# Design review: a minibinder against a Pseudonocardia cupin

Target, a cupin domain-containing protein from Pseudonocardia sp. (possibly a single domain of it): SGAASLHVARIAPGGTLGRHPTRQWQLFAVVEGAGWVAGPDDVRQPVEAGRAAVWKPGEEHSAGSDAGMLVVIAQSDLPPI

Starting binder, 67 residues: DDFEITGVEVWSLTVSESELVEILKFLGFSKESDSEFKFQFSEEVLKAILKNGKPVPFDFPKTKIDF

Computed backbone of the complex, before any changes:
Amino acid sequence: SGAASLHVARIAPGGTLGRHPTRQWQLFAVVEGAGWVAGPDDVRQPVEAGRAAVWKPGEEHSAGSDAGMLVVIAQSDLPPI
Amino acid sequence: DDFEITGVEVWSLTVSESELVEILKFLGFSKESDSEFKFQFSEEVLKAILKNGKPVPFDFPKTKIDF
Repeated sequence: SGAASLHVARIAPGGTLGRHPTRQWQLFAVVEGAGWVAGPDDVRQPVEAGRAAVWKPGEEHSAGSDAGMLVVIAQSDLPPI
Repeated sequence: DDFEITGVEVWSLTVSESELVEILKFLGFSKESDSEFKFQFSEEVLKAILKNGKPVPFDFPKTKIDF
């Protein structure tokens, strides 16, 4: 609580992060490669390097990549930007 | 909350709120609209983030993942 986290995640080809709610504000930033994200409506949206998704506490989300991607994930009790 | 994770390796770092703000600022995040963000990163910044730790493999279903 009060602490934030940074994650660097390598999503291999065909890799996925299954649907679940975030406990904190979450920035999901694509650094390399391309893939998809889905928010509360469970509709996959394409994302690519240089783009990011933001989810509010409680929002269901998922992500994945057919070809692989490298992402930076920030989680915080405060909006990340 | 349990959810499926396949093919993902993770490196994690706990930071303060102020450190996070400085890191995001350094990465060059900007808001293009209320629903759209972009950023411009450098390889030097990414390498510095990765040097603070190493990827943490996740093993379904033994690990609860909070992102």

The site lay mostly on the target's β-strands. The binder's first strand and adjoining loops formed backbone hydrogen bonds along the target from Ala4 to Gly18. Binder Leu20, Leu24 and Phe29 covered a nonpolar surface that included target Leu27, Ala74, Pro80 and Ile81. Binder Phe37, Phe39 and Phe41 rested around target Val31, Gly50 and Val54, while the binder's terminal Phe67 met target His7, Leu17 and Ile73.

All structures and outcomes came from computation, not from experiment. Each variant was made from the reference, the best design up to that point, and compared with it.

## 1. S12Q+V15L+F29M

Predicted affinity decreased with S12Q+V15L+F29M. In the starting binder, Ser12 hydrogen-bonded to target His7, Val15 lay against target Ala4, and Phe29 covered target Leu27, Ala29 and Ile81. A flexible methionine may have filled that patch less well than a ring, but the variant could not be placed reliably, so the cause stayed open.

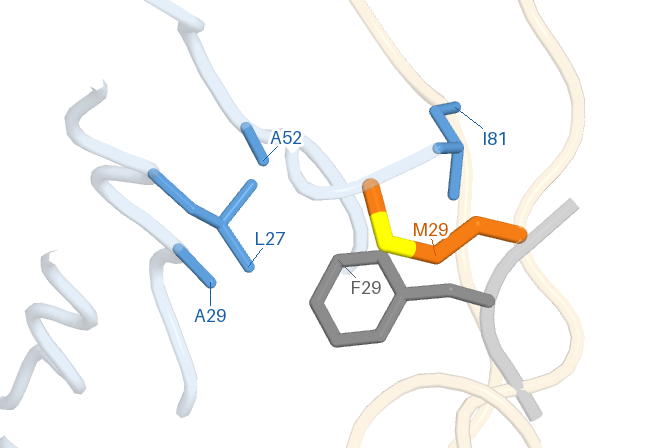
F29M is shown beside target Leu27, Ala29 and Ile81, with the old side chain gray, the new one orange and target residues blue. These views use one predicted model apiece and draw its polar contacts as dashes; a bond that most other predictions lack is treated as absent in the text.

## 2. S12Y+L13Q+E17I

The calculation disfavored S12Y+L13Q+E17I. Binder Ser12 had bonded to target His7, Leu13 to the backbone of target Leu6, and Glu17 to target Ser76 and the Asp77 backbone. Isoleucine cannot make glutamate's side-chain hydrogen bonds, a possible cost, although no dependable model showed the new contacts.

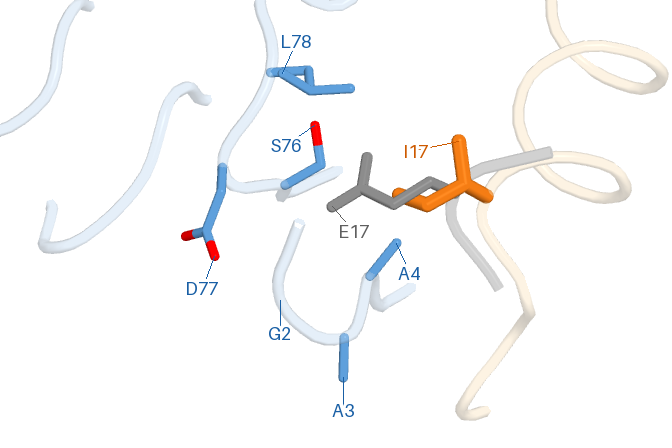
E17I is shown near target Gly2, Ser76, Asp77 and Leu78.

## 3. L13H+I23Q+F67Y

L13H+I23Q+F67Y came out behind in the prediction. All three added polarity: at binder positions 13 and 23 beside target Leu6, and on the terminal ring that had touched target His7, Leu17 and Ile73. Burying polar groups may have been unfavorable, but the variant's binding geometry was uncertain.

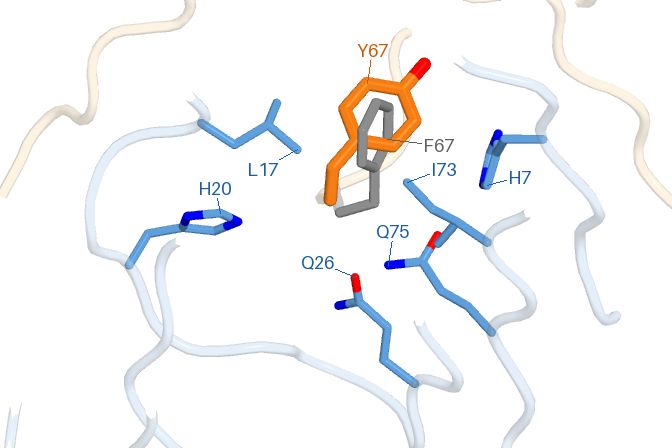
F67Y appears among target His7, Leu17, His20 and Ile73.

## 4. V8L+E9L+L24K

With V8L+E9L+L24K, predicted affinity fell sharply. On the binder's first strand, Val8 had fitted against target Ile11 and Leu17, and Glu9 had paired with the backbone of target Arg10. Leu24, in the binder's first helix, had touched target Leu27 and Pro80. Crowding at position 8 or a buried charge at 24 was plausible, with no trustworthy structure to decide.

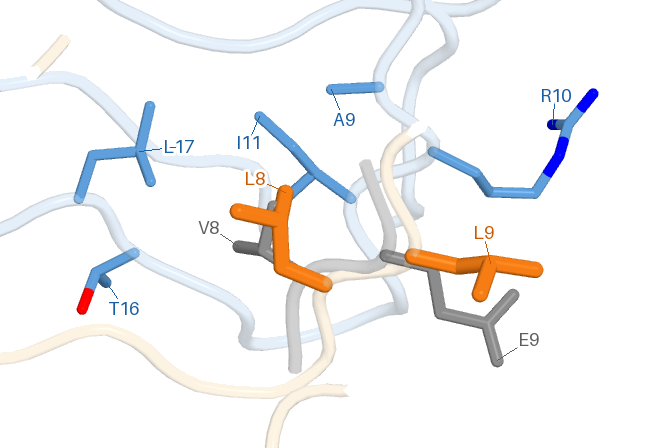
V8L+E9L is shown with target Arg10, Ile11 and Leu17.

## 5. L20A+L50A

L20A+L50A was predicted to weaken binding. These helical binder leucines had contacted the target, Leu20 at Ala4 and Ala74 and Leu50 at Val8. Shortening them to alanine probably removed nonpolar packing, at the interface or within the binder, though the new arrangement remained unresolved.

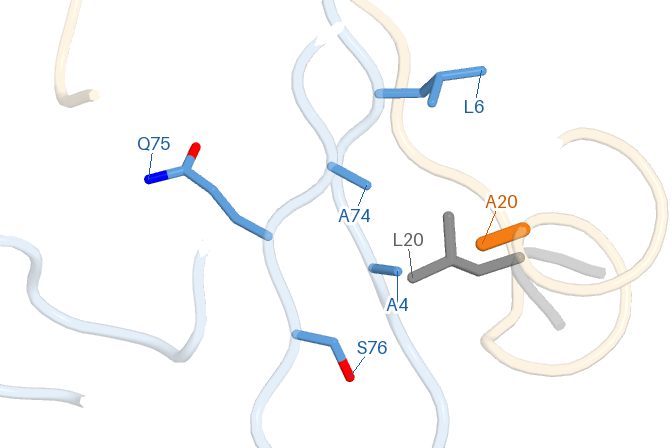
L20A is shown facing target Ala4, Leu6 and Ala74.

## 6. L13Q+L24R+F29Y

Predicted affinity fell for L13Q+L24R+F29Y, and the starting design remained the reference. Binder Leu13 had paired with target Leu6, while binder Leu24 and Phe29 shared the patch formed by target Leu27, Pro80 and Ile81. A charge and a hydroxyl may have suited that oily surface poorly, but no reliable complex emerged.

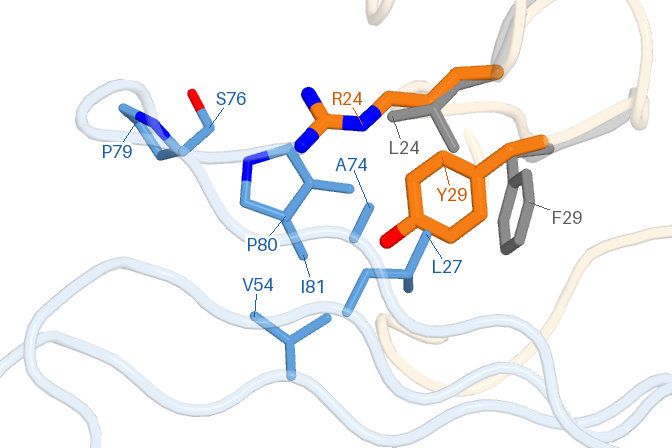
L24R+F29Y appears beside target Leu27, Pro80 and Ile81.

## 7. F37Y+K38F+E43K

Predicted affinity rose sharply with F37Y+K38F+E43K, which became the reference. Binder Phe37 had leaned on target Val54 and Ile81. Tyr37 instead met target Pro40 and Trp55, hydrogen-bonded to target Glu59 and paired with the backbone of target Val54. On the binder's second strand, Lys38 had only grazed the target, whereas Phe38 lay across target Val37, Gln45, Arg51 and Ala53. In the second helix, Lys43 reached target Ala49 and Gly50, where glutamate had made no lasting contact.

Binder Phe39 also switched backbone partners from target Gly50 to Ala52, suggesting that the strand had shifted register to give the rings more surface to cover. No single substitution could be credited.

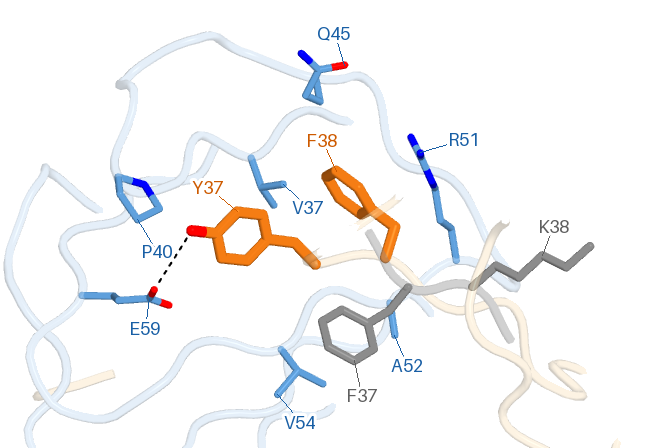
F37Y+K38F is shown with target Val37, Pro40, Gln45, Arg51 and Glu59, the old binder laid onto the new pose.

## 8. I5V+T6K+V15I

I5V+T6K+V15I left predicted affinity about the same and was not kept. Binder Val5 still touched target Leu17, and Lys6 and Ile15 retained the backbone bonds to target Thr16 and Ala4. Such bonds need no particular side chain, which may explain the tolerance, even though binder Phe3 and Trp11 lost some packing.

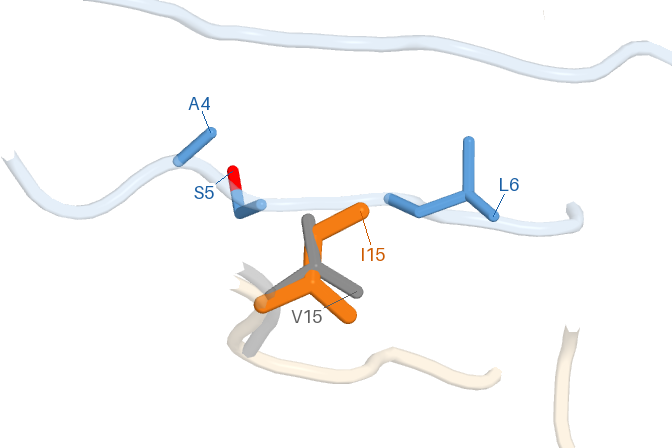
V15I is shown alongside target Ala4, Ser5 and Leu6.

## 9. E17S+F41M+L46V

E17S+F41M+L46V was strongly disfavored by the calculation. Binder Ser17 lost glutamate's hydrogen bonds to target Ser76 and Asp77. Binder Phe41 had spanned target Ala29, Gly50, Arg51 and Ala52, with a backbone bond to Gly50, but Met41 touched only target Val31. Binder Val46 kept target Val31 and lost Val72. Any of these losses could have contributed.

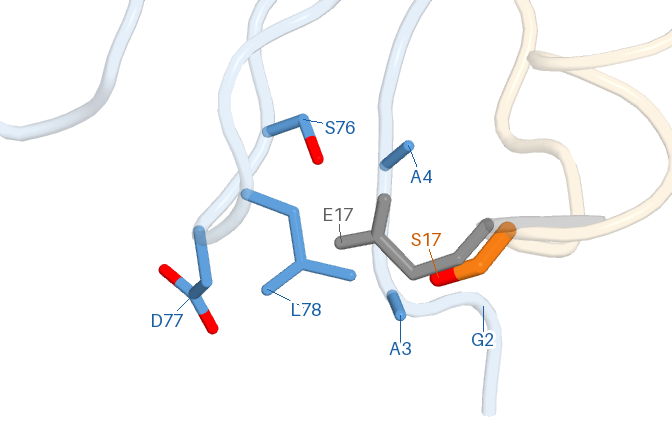
E17S appears near target Ala3, Ser76, Asp77 and Leu78.

## 10. T6K+V15I+F39L

T6K+V15I+F39L came out far behind in the prediction. Binder Lys6 and Ile15 kept their backbone bonds and had been tolerated in variant 8, which pointed to F39L. Yet leucine, like phenylalanine, paired with target Ala52 and touched target Val54 and Ile81, so its contacts did not explain the drop. Looser packing was possible, since binder Leu24 lost target Leu27 and binder Glu17 lost its bond to target Asp77.

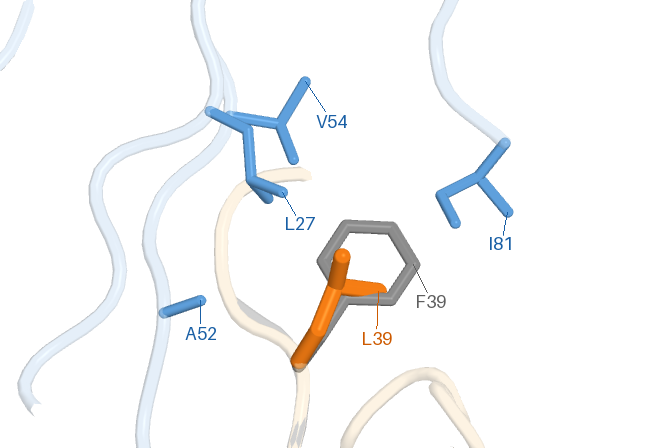
F39L is shown among target Leu27, Ala52, Val54 and Ile81.

## 11. L20F+L50V

L20F+L50V was predicted to weaken binding greatly. Binder Phe20 kept target Ala4 and Ala74 and added Ser76, while binder Glu17 traded its bonds to target Ser76 and Asp77 for one to Gly2, perhaps displaced by the ring. At binder position 50, valine touched target Leu70 in place of Val31 and Val72. Either substitution could have been responsible.

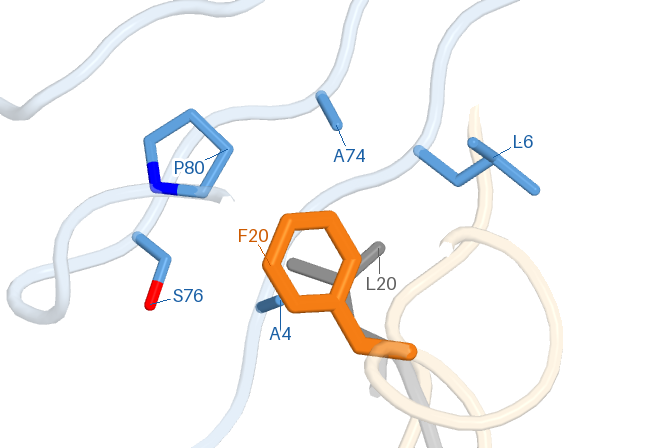
L20F is shown against target Ala4, Ala74 and Ser76.

## 12. V15S+E36Q+Y37I

A large decrease in predicted affinity followed V15S+E36Q+Y37I. Binder Ser15 lost valine's packing and its backbone bond to target Ala4. Binder Ile37 still paired with target Val54 but gave up target Pro40, Trp55 and Glu59. Gln36 removed a negative charge near target Glu59, but any benefit was apparently outweighed.

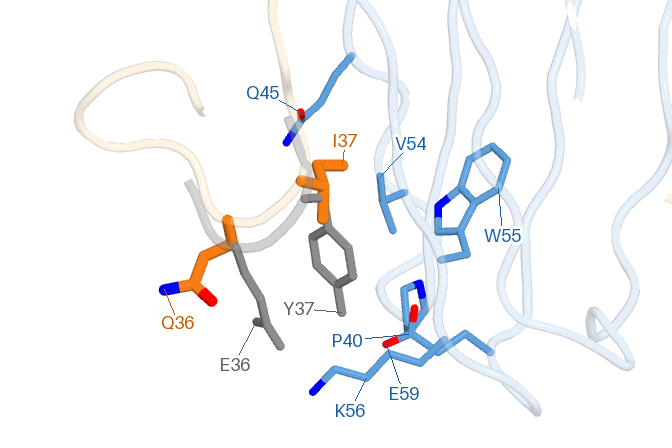
E36Q+Y37I appears with target Pro40, Val54, Trp55 and Glu59.

## 13. T14M+V15D+F29W

The calculation heavily disfavored T14M+V15D+F29W. Binder Thr14 had only brushed target Ala4 and Ser5, Val15 had sat against both, and Phe29 had met target Leu27 and Ile81. Charge at 15 or excess bulk at 29 might have interfered, but the model was too uncertain to tell.

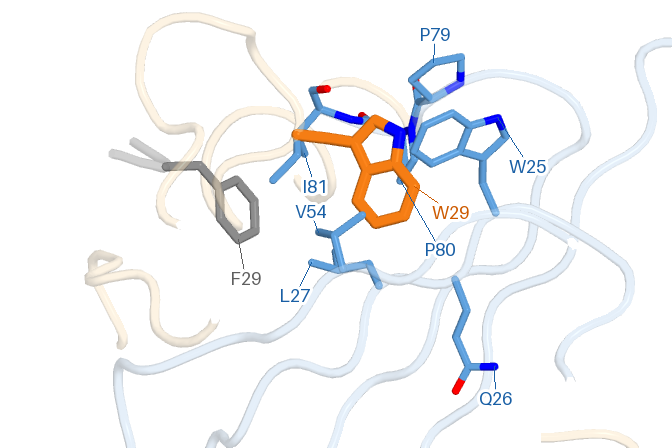
F29W is shown near target Leu27, Pro80 and Ile81, the variant laid onto the reference's pose.

## 14. Y37V+F39Q

Predicted affinity fell steeply with Y37V+F39Q. Binder Tyr37 and Phe39 had supplied ring packing and backbone bonds to target Val54 and Ala52, respectively, and neither replacement held a stable contact. Binder Phe38 also lost target Val37, and the salt bridge from binder Glu32 to target Arg51 disappeared. Together, the two rings seemed to have held this segment in place.

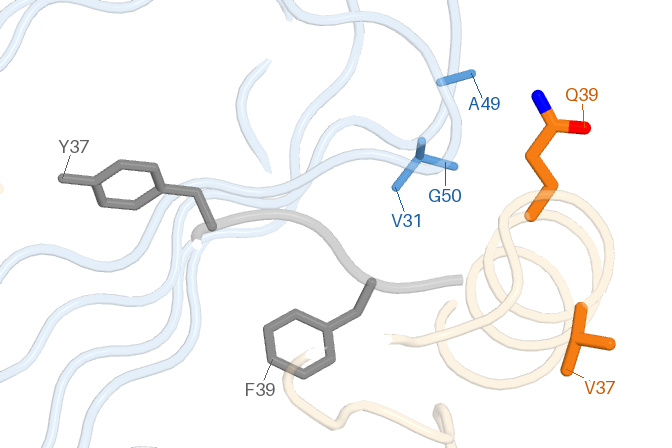
Y37V+F39Q is shown with target Val31, Ala49 and Gly50, the old binder laid onto the new pose.

## 15. S12Y+F41N+D66T

The prediction put S12Y+F41N+D66T far behind the reference. Binder Tyr12 touched target His7 without serine's hydrogen bond, Asn41 lost all of phenylalanine's contacts, and Thr66 lost the backbone bond to target Gln75. Binder Ser35 and Tyr37 now paired with target Val54 and Ala52, suggesting that the strand had slipped, possibly for want of the ring at 41.

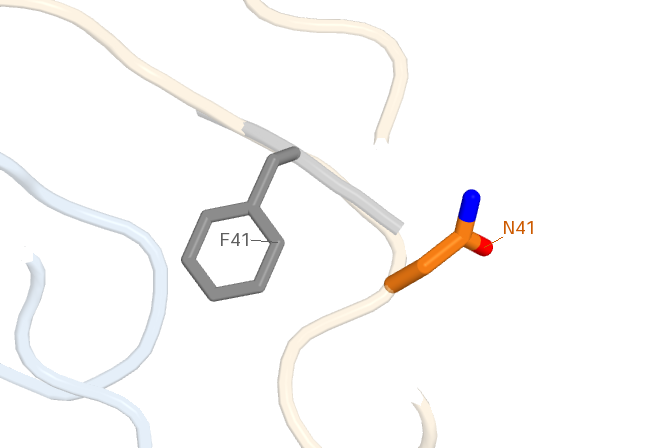
F41N is shown with the old binder laid onto the new pose and no target residue close enough to draw.

## 16. V15I+G53Y

Predicted affinity increased with V15I+G53Y, which became the reference. Binder Val15 had bonded to target Ala4 and touched Ala4 and Ser5, whereas Ile15 lay against target Ser5 and Leu6. Binder Leu13, Phe41 and Phe58 gained contacts with target Leu6, Val31 and His7, respectively, while binder Glu17 parted from target Asp77 and Leu24 from target Leu27.

Neither glycine nor tyrosine at binder loop position 53 steadily touched the target, and V15I had been part of the neutral variant 8. Tyr53 may have acted through the binder's own fold, but the contacts did not settle the cause.

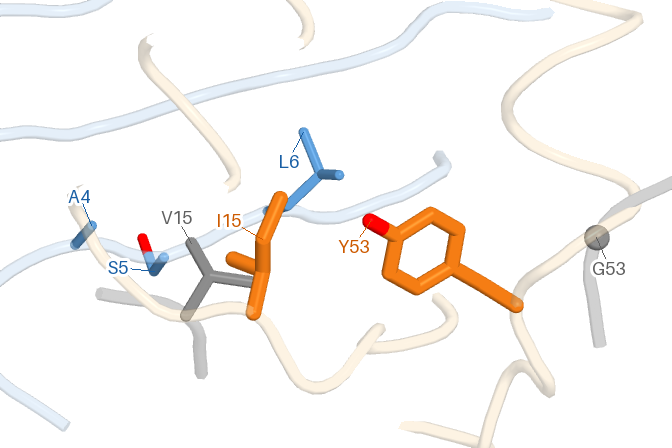
V15I+G53Y is shown with target Ala4, Ser5 and Leu6.

## The best design and what the target wanted

Variant 16 was the best overall, carrying V15I+F37Y+K38F+E43K+G53Y. Its predicted affinity was far above that of the starting design, and its interface was modelled with confidence.

Final sequence: DDFEITGVEVWSLTISESELVEILKFLGFSKESDSEYFFQFSKEVLKAILKNYKPVPFDFPKTKIDF

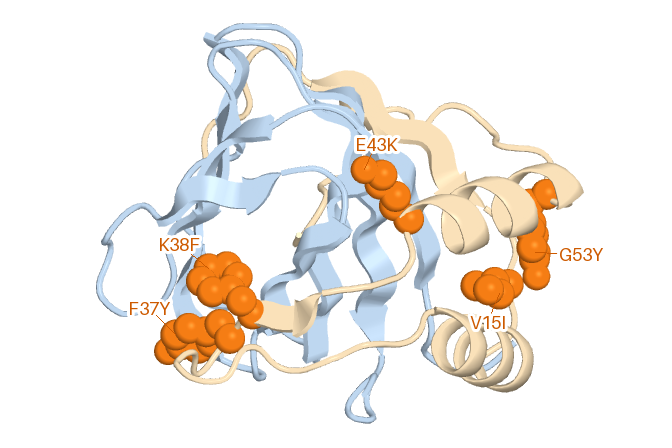
The final complex is shown with the target pale blue, the binder pale orange and side chains that differ from the start as orange spheres.

The predictions favored a binder that paired backbones with two stretches of the target, Leu6 to Gly18 and Gly50 to Val54. Along the second, they favored aromatic binder residues: Tyr37 at target Pro40 and Trp55, Phe38 across target Val37 and Arg51, Phe39 on target Val54 and Ile81, and Phe41 over target Ala29 to Val31. Every variant that put a nonaromatic residue into this set fared far worse.

Elsewhere, the favored binder kept leucines at 20, 24, 46 and 50, phenylalanines at 29 and 67, a branched nonpolar residue at 15, and a small hydrogen-bonding serine at 12 opposite target His7. Binder positions 5 and 6 appeared tolerant of the substitutions tried. The calculation disfavored combinations that put polar or charged groups on the nonpolar patches, shortened the helical leucines, or enlarged binder positions 20 and 29. Because substitutions always came in groups, these single-position preferences remained inferences.